Scientist: The target is an ArsR/SmtB family metalloregulator transcription factor from a Patescibacteria bacterium.

Target sequence: MNDVQKLERQLKAMANERRLLIIKELKKKSNMSVSELADALGTSIFPMSQHLRILRAAEIVIYKRRGRHVTYRLLLPQQQPIKQIIAQL

Starting minibinder: HGNYEVLELGLFVAFKIADAMELPEETLNRVLSEFAKELQEIAEIDEEGDEEEKKKELAKVIRKIGKKLGKEAGDEEKVEEMVEEAVADL

Backbone model:
């Protein structure tokens, strides 16, 4: 996948209000589970899991699994223009 | 937390497999719909249940979902490896 294709995927992943709110939440508190994020944003588990899947596939978030626990955090550092977009949230 | 944790993990594993195998969204949703009742039943197993029984039931459903996804992807061996890795961490 070339740089333009990766940027397109990242911009598409960020072109959604709920996914931007997820990024904003992860700036405040890193390493959050799906249920913690769903509670914070007032949504249910399945939609939240799908949003995180999209953000992960775009390399905007990463996960850590310990047993049955899965948590997410922002993938940092990011290159421009993604870095500036995240900074402004 | 335990209820949501089991459901979260089931979805996480299914999504990871679907992404690795580049499965269409429609295919993934159909498979998840097929196992929706089993996922819900596992999500309703809480601290009252036997911990080992909970692990067995989750592993069983993950293996069923994985087998179906592997069949849809045309690479049952690769998906089986991913499933057994996920189950080993339970």
């Amino acid at each position: 996948m070339n740089d333009v294709q990766k940027l397109e995927r990242q911009l598409k992943a960020m072109a959604n209000e709920r996914r931007l709110l997820i990024i904003k939440e992860l700036k405040k508190k890193s390493n959050m589970s799906v249920s913690e994020l769903a509670d914070a944003l007032g949504t249910s588990i399945f939609p939240m899991s799908q949003h995180l899947r999209i953000l992960r596939a775009a390399e905007i978030v990463i996960y850590k699994r310990r047993g049955r626990h899965v948590t997410y955090r922002l993938l940092l550092p990011q290159q421009q223009p993604i870095k500036q977009i995240i900074a402004q949230l | 937390h335990g209820n949501y944790e089991v459901l979260e993990l089931g979805l996480f594993v299914a999504f990871k497999i679907a992404d690795a195998m580049e499965l269409p969204e429609e295919t993934l949703n159909r498979v998840l719909s097929e196992f929706a009742k089993e996922l819900q039943e596992i999500a309703e197993i809480d601290e009252e249940g036997d911990e080992e029984e909970k692990k067995k039931e989750l592993a069983k459903v993950i293996r069923k979902i994985g087998k179906k996804l592997g069949k849809e992807a045309g690479d049952e061996e690769k998906v089986e490896e991913m499933v057994e890795e996920a189950v080993a961490d339970l």

Colleague: Every structure and every change in binding here is a computed prediction, with no measurement to confirm it.

Scientist: Say we put p.Glu8Ala/p.Leu11Phe into the starting binder, our working design. Is a gain, a loss or no real change predicted?

Colleague: A large loss. In the binder's first helix, Glu8 hydrogen-bonds to the target's Ser35, including its backbone, and Leu11 rests against the target's Phe46. Alanine cannot make those bonds, which may matter, but the mutant has no reliable modelled placement to show it.

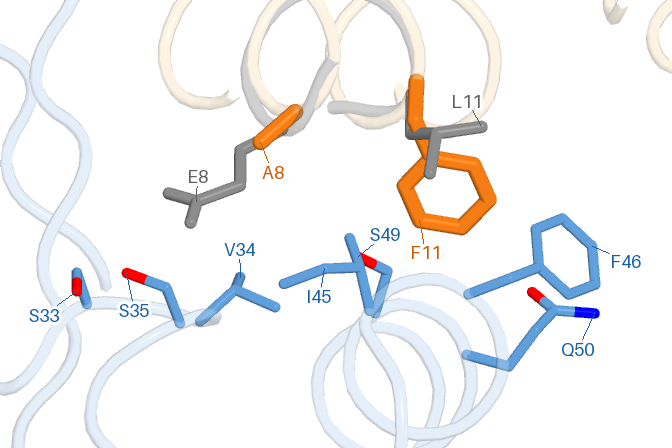
p.Glu8Ala/p.Leu11Phe overlaid on the earlier pose near target Ser35 and Phe46, with old side chains gray, new ones orange and target residues blue. Here and below, any dashes link polar atoms that lie close in one sampled model; the discussion ignores those that don't recur across predictions.

Scientist: Is p.Leu11Pro/p.Leu28Lys predicted to bind more strongly or more weakly than the working design?

Colleague: Far more weakly, with no trustworthy pose. Proline probably distorts the first helix where it meets the target's Phe46. Lysine also puts a positive charge in the second helix, where Leu28 grazes the target's Arg53.

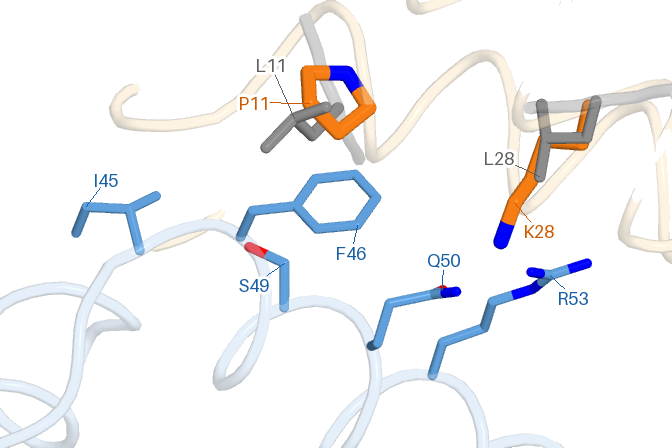
p.Leu11Pro/p.Leu28Lys overlaid on the earlier pose near target Phe46 and Arg53.

Scientist: Is predicted binding preserved, improved or reduced after p.Phe15Asp/p.Glu51Asp?

Colleague: Greatly reduced, and the docking is uncertain. Phe15, in the first helix, lies across the target's helical Ser49, Gln50 and Arg53, a surface that small, charged aspartate would cover poorly. In the third helix, shortening Glu51 may strain its salt bridge to the target's Arg68.

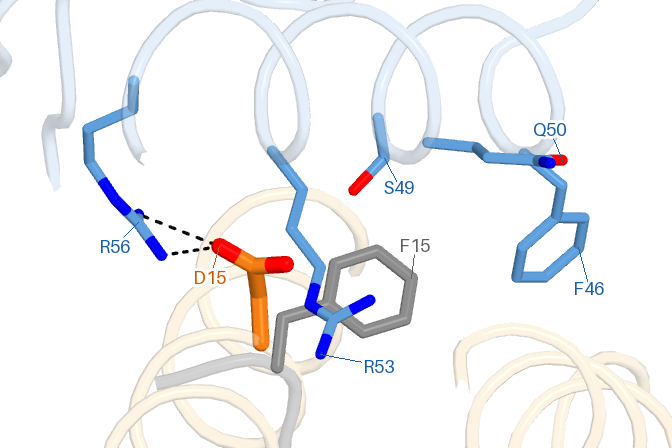
p.Phe15Asp beside target Ser49, Gln50 and Arg53.

Scientist: Does p.Glu51Tyr/p.Lys54Tyr tend to improve or spoil binding?

Colleague: It is predicted to spoil it badly. Both third-helix positions sit by the target's loop residue Arg68, which pairs with Glu51 and only brushes Lys54. Tyrosines remove that pairing and add bulk, but without a credible pose the cause stays open.

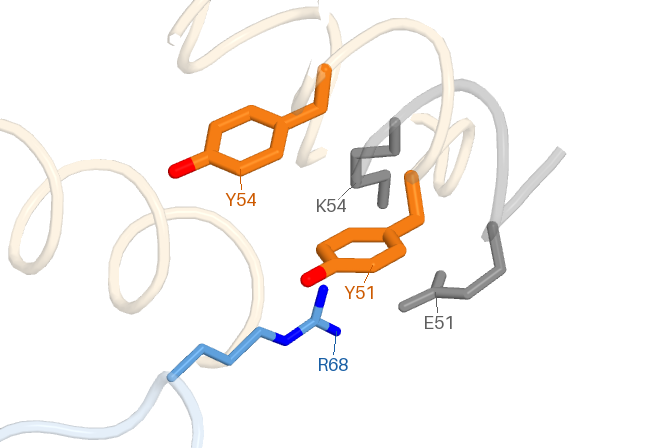
p.Glu51Tyr/p.Lys54Tyr beside target Arg68.

Scientist: True or false: p.Phe15Asp/p.Glu25Gly would outperform the working design.

Colleague: False, it is predicted to underperform, and its placement is unclear. Besides losing the Phe15 ring, the binder gives up Glu25, which reaches from the second helix to hydrogen-bond with the target's Gln50 and form a salt bridge with its Arg53. Both mutations plausibly weaken the hold on the same target helix.

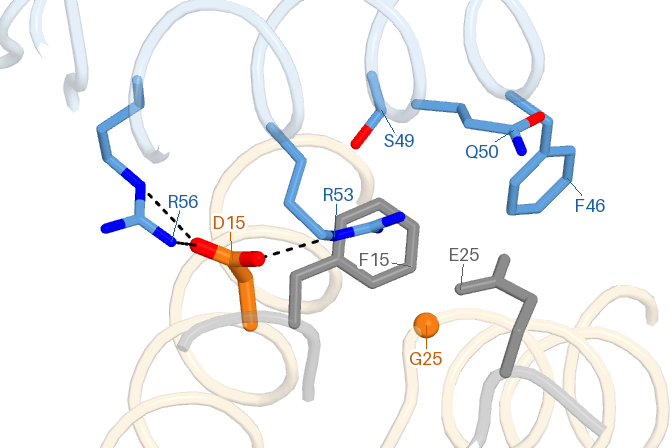
p.Phe15Asp/p.Glu25Gly near target Gln50 and Arg53.

Scientist: If p.Leu11Phe/p.Phe12Met were built, would it beat the working design?

Colleague: Probably not; it is predicted to fall short. Phe11 keeps the target's Phe46 and adds Ile45 and Ser49, while Met12 touches the target's strand residues Tyr63 and Val70, as Phe12 does. However, the binder's Glu8 leaves Ser35 and hydrogen-bonds to the target's Tyr72 instead. That shift may cost more than the wider packing earns, even with a new bond from binder Asn29 to target Gln50.

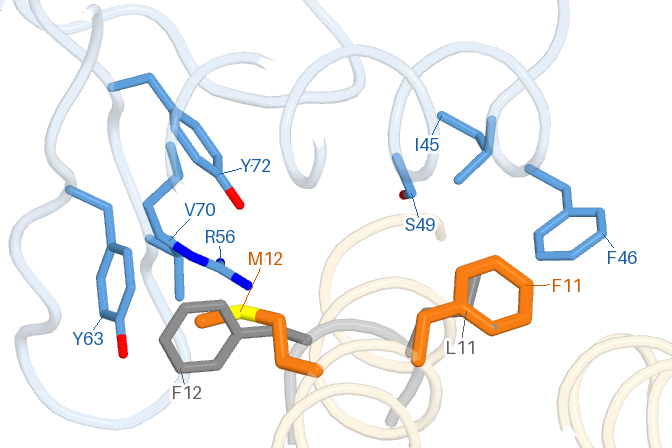
p.Leu11Phe/p.Phe12Met among target Ile45, Phe46, Tyr63 and Val70.

Scientist: Suppose we introduce p.Ala18Phe/p.Glu51Arg. Gain, loss or no real change?

Colleague: A large predicted loss, with no dependable pose. Ala18, in the first helix, just reaches the target's Arg53, so a ring there might crowd it. Arg51 would face the target's Arg68 with a like charge, presumably turning attraction into repulsion.

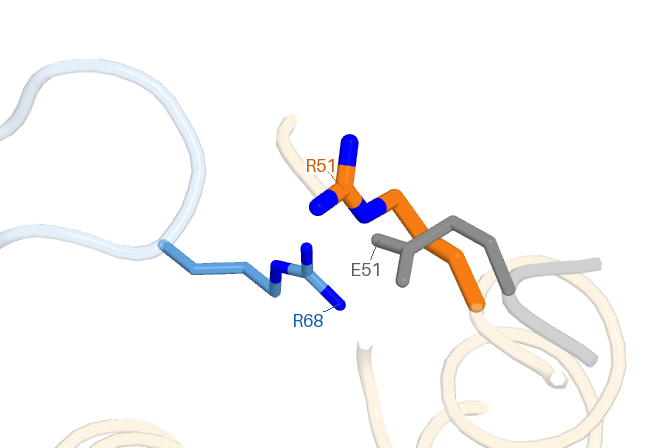
p.Glu51Arg overlaid on the earlier pose beside target Arg68.

Scientist: Is p.Phe15Asp/p.Leu58Asp a stronger or weaker binder than the working design?

Colleague: Weaker, by prediction, despite new salt bridges. Asp15 pairs with the target's Arg56, and Asp58, in the third helix, pairs with the Arg68 that leucine leans against. But position 15 loses the target's Ser49 and Gln50, and the binder's Asp19 and Glu25 lose their salt bridges to Arg53. Fresh charge pairs apparently don't make up for that disruption.

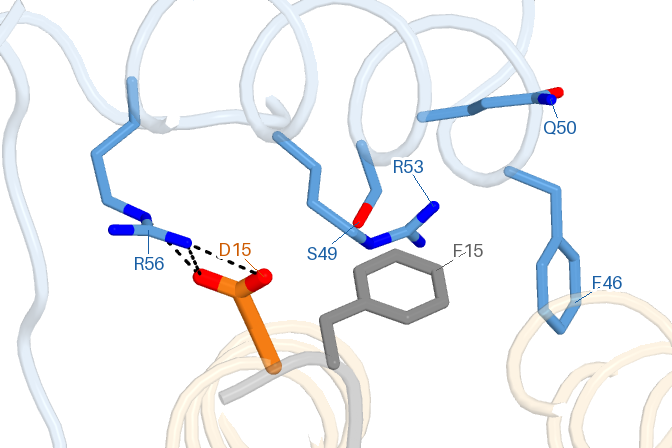
p.Phe15Asp near target Arg53 and Arg56.

Scientist: With p.Glu51Leu/p.Asp89Leu, is binding preserved, improved or reduced?

Colleague: Sharply reduced in the prediction. Glu51 pairs with the target's Arg68, and Asp89, in the fourth helix, lies against the target's strand residue Arg65. Removing acids beside both arginines may leave the charges poorly matched, though the mutant's pose is too uncertain to say.

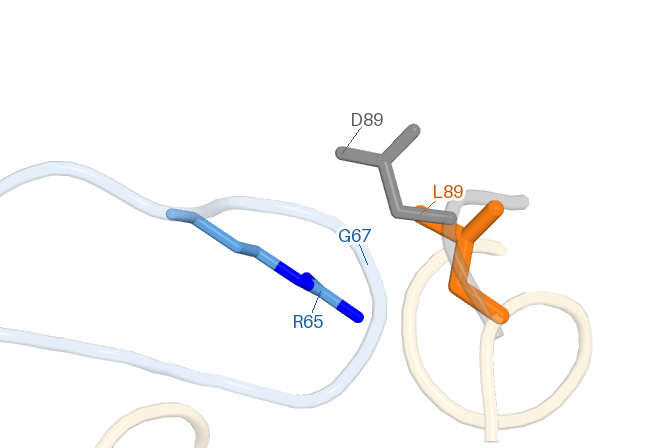
p.Asp89Leu near target Arg65 and Gly67.

Scientist: Would p.Tyr4Glu/p.Lys55Ala tend to help or harm binding?

Colleague: It is predicted to help, and becomes the working design. Early in the first helix, Tyr4 touches the target's Ser35 and Ile45, whereas Glu4 keeps only Ser35. In the third helix, Lys55 has no lasting target contact, and Ala55 just grazes Arg68. Binder Glu25 also loses its bond to target Gln50, so the contacts don't explain the gain. Removing a positive charge near Arg68 may contribute.

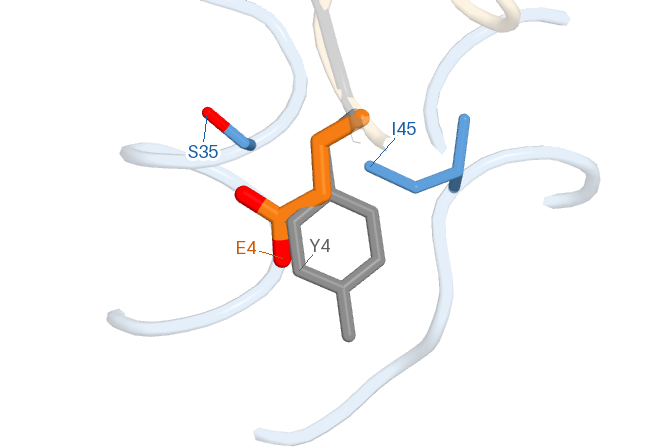
p.Tyr4Glu beside target Ser35 and Ile45.

Scientist: True or false: adding p.Asn29Asp/p.Glu51Lys would outperform this working design.

Colleague: False, it is predicted to do far worse. Second-helix position 29 merely trades a faint touch on the target's Phe46 for one on Gln50. Lys51 loses the salt bridge and hardly meets the target's Arg68, which pairs with the binder's Glu47 instead. As with arginine at 51, like-charge repulsion is a reasonable suspect.

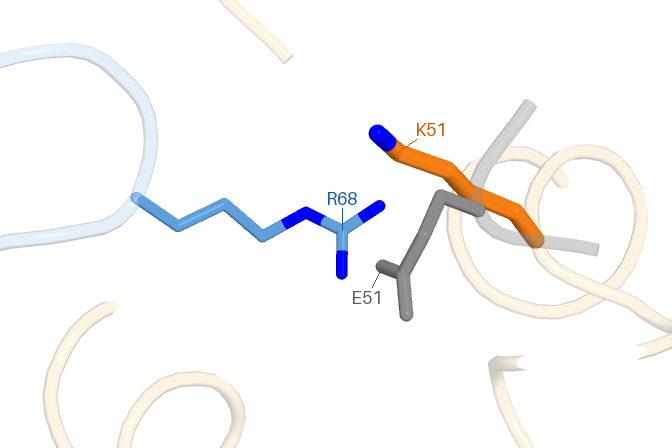
p.Glu51Lys beside target Arg68.

Scientist: Assuming p.Glu8Val/p.Glu25Gln were made, would it beat the working design?

Colleague: Probably not; it falls far short in the prediction. Val8 still touches the target's Val34 and Ile45 but cannot hydrogen-bond to Ser35, and a new bond there from the binder's Glu4 seems insufficient. Gln25 also reduces the salt bridge with the target's Arg53 to a hydrogen bond. Either change could be responsible.

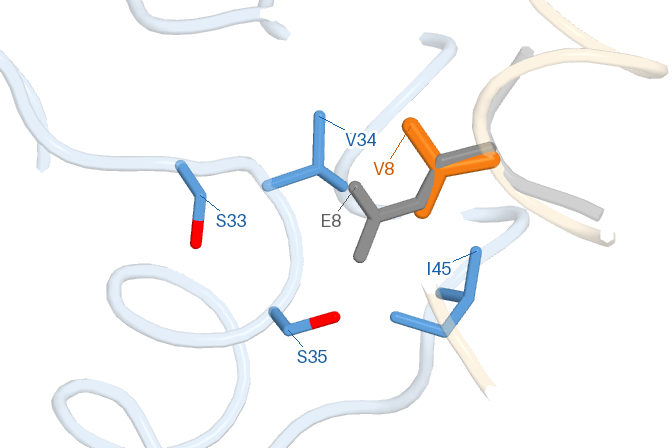
p.Glu8Val among target Val34, Ser35 and Ile45.

Scientist: Say we engineer in p.Glu51Val/p.Ala86Glu. Gain, loss or no real change?

Colleague: No real change is predicted, so it isn't carried forward. Val51 gives up the salt bridge to the target's Arg68. In the fourth helix, Glu86 keeps alanine's backbone hydrogen bond to the target's Arg65 and adds a salt bridge to it. The effects may cancel, or the Glu51 pairing may matter less than earlier mutants suggest.

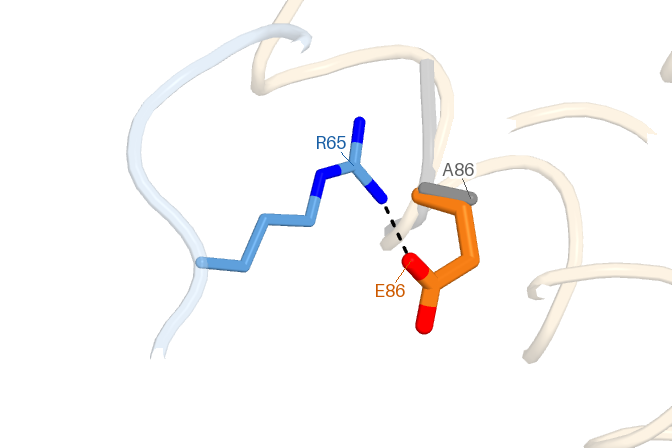
p.Ala86Glu beside target Arg65.

Scientist: Is p.Lys16Phe/p.Glu85Leu stronger or weaker than the working design?

Colleague: Neither; the predictions are about on par, and we keep the working design. Lys16, in the first helix, leans on and hydrogen-bonds to the target's Tyr63, while Phe16 only skims Tyr63 and Arg56. Fourth-helix Leu85 loses glutamate's marginal touch on the target's Arg65. The lysine's hydrogen bond looks dispensable.

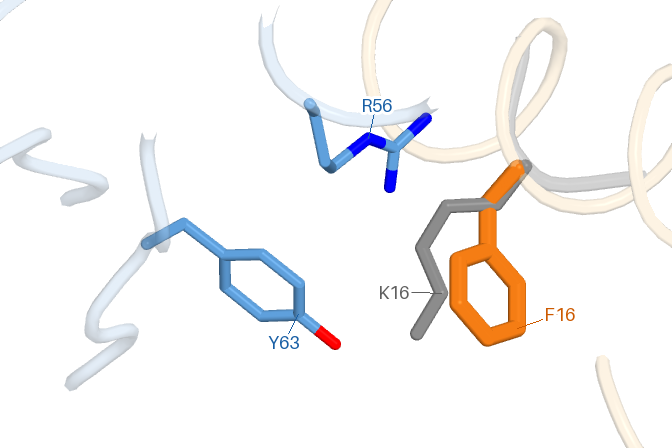
p.Lys16Phe near target Arg56 and Tyr63.

Scientist: Is binding preserved, improved or reduced following p.Lys16Met/p.Ala55Asp?

Colleague: Improved, the prediction says, so both mutations carry forward. Met16 gives up the hydrogen bond but nestles against the target's Tyr63 and Arg56; a flexible, neutral chain may fit there better than a cation or a rigid ring. Asp55 turns alanine's slight contact with the target's Arg68 into a salt bridge, and the binder's Glu5 gains one with that arginine too. The credit can't be divided between the mutations.

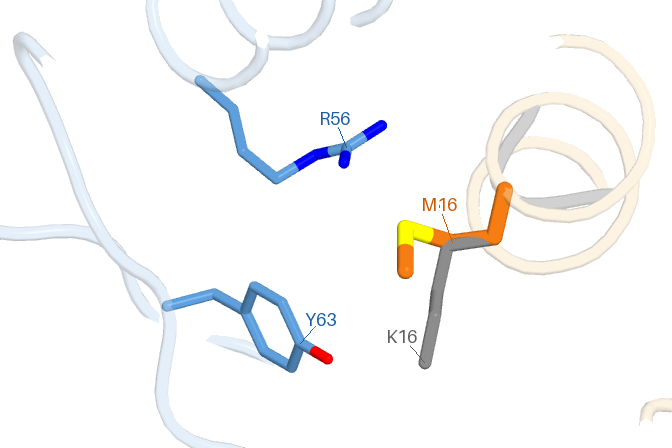
p.Lys16Met beside target Arg56 and Tyr63.

Scientist: Does p.Glu5Tyr/p.Asn29Met tend to improve or spoil binding?

Colleague: It is predicted to improve it, giving a new working design. In the first helix, Tyr5 still lies against the target's loop residue Arg68 and strand residue His69, though without glutamate's salt bridge and hydrogen bond. Met29 makes real contact with the target's Phe46, which asparagine only brushes, and binder Glu25 regains its bond to target Gln50. Better nonpolar coverage may outweigh the lost polar bonds.

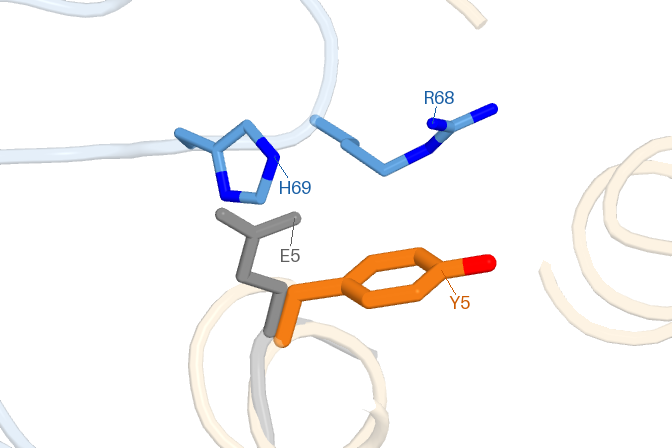
p.Glu5Tyr beside target Arg68 and His69.

Scientist: True or false: p.Glu8Phe/p.Asp55Tyr would outperform the working design.

Colleague: False, it is predicted to underperform badly, with no convincing pose. Phenylalanine cannot reproduce Glu8's hydrogen bonds to the target's Ser35, and tyrosine cannot replace Asp55's salt bridge to its Arg68. The rings may also be too bulky for those sites.

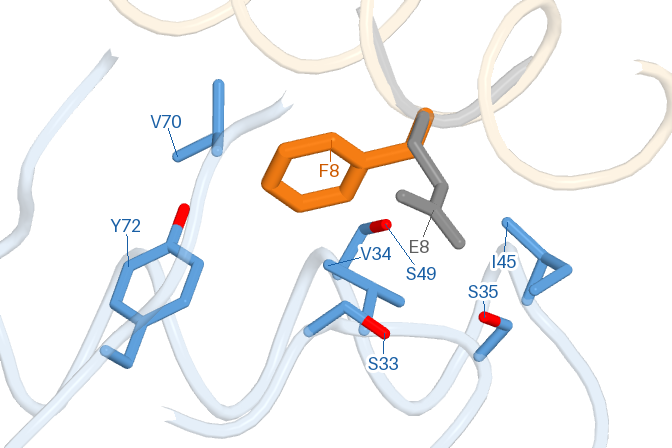
p.Glu8Phe overlaid on the earlier pose near target Val34, Ser35 and Ile45.

Scientist: Which design comes out best overall?

Colleague: The one carrying p.Tyr4Glu/p.Glu5Tyr/p.Lys16Met/p.Asn29Met/p.Lys55Asp. It is predicted to bind far better than the start, with a confidently modelled interface.

Final sequence: HGNEYVLELGLFVAFMIADAMELPEETLMRVLSEFAKELQEIAEIDEEGDEEEKDKELAKVIRKIGKKLGKEAGDEEKVEEMVEEAVADL

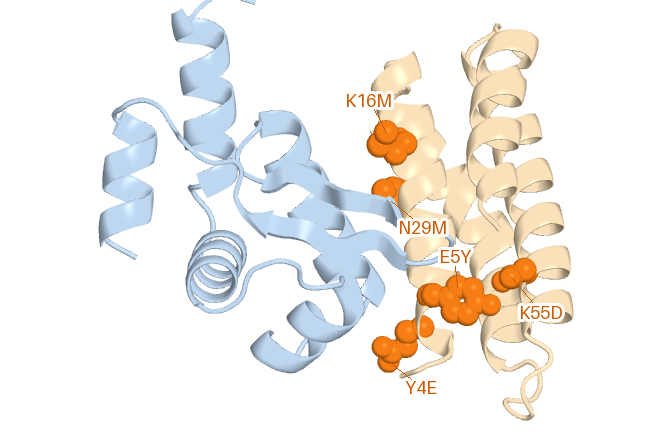
The final complex, with the target pale blue, the binder pale orange and side chains that differ from the start as orange spheres.

Scientist: So what does this target want from a binder?

Colleague: The predictions favor a first helix that carries most of the interface. Its Glu8 hydrogen-bonds to the target's Ser35, Leu7 and Leu11 cover Ile45 and Phe46, Phe12 meets Tyr63 and Val70, and Phe15 spans Ser49, Gln50 and Arg53. Around that core, they favor binder Glu4 by Ser35, Tyr5 by Arg68 and His69, and flexible, nonpolar Met16 and Met29 by Tyr63 and Phe46.

They also favor acids facing the target's arginines: binder Asp19 and Glu25 at Arg53, Asp19 also at Arg56, and Glu51 and Asp55 at Arg68. They disfavor replacing Glu8 with a nonpolar residue, aspartate at 15, proline within the first helix and a positive charge at 51. All these mutations come in pairs, so each preference for a single position remains an inference.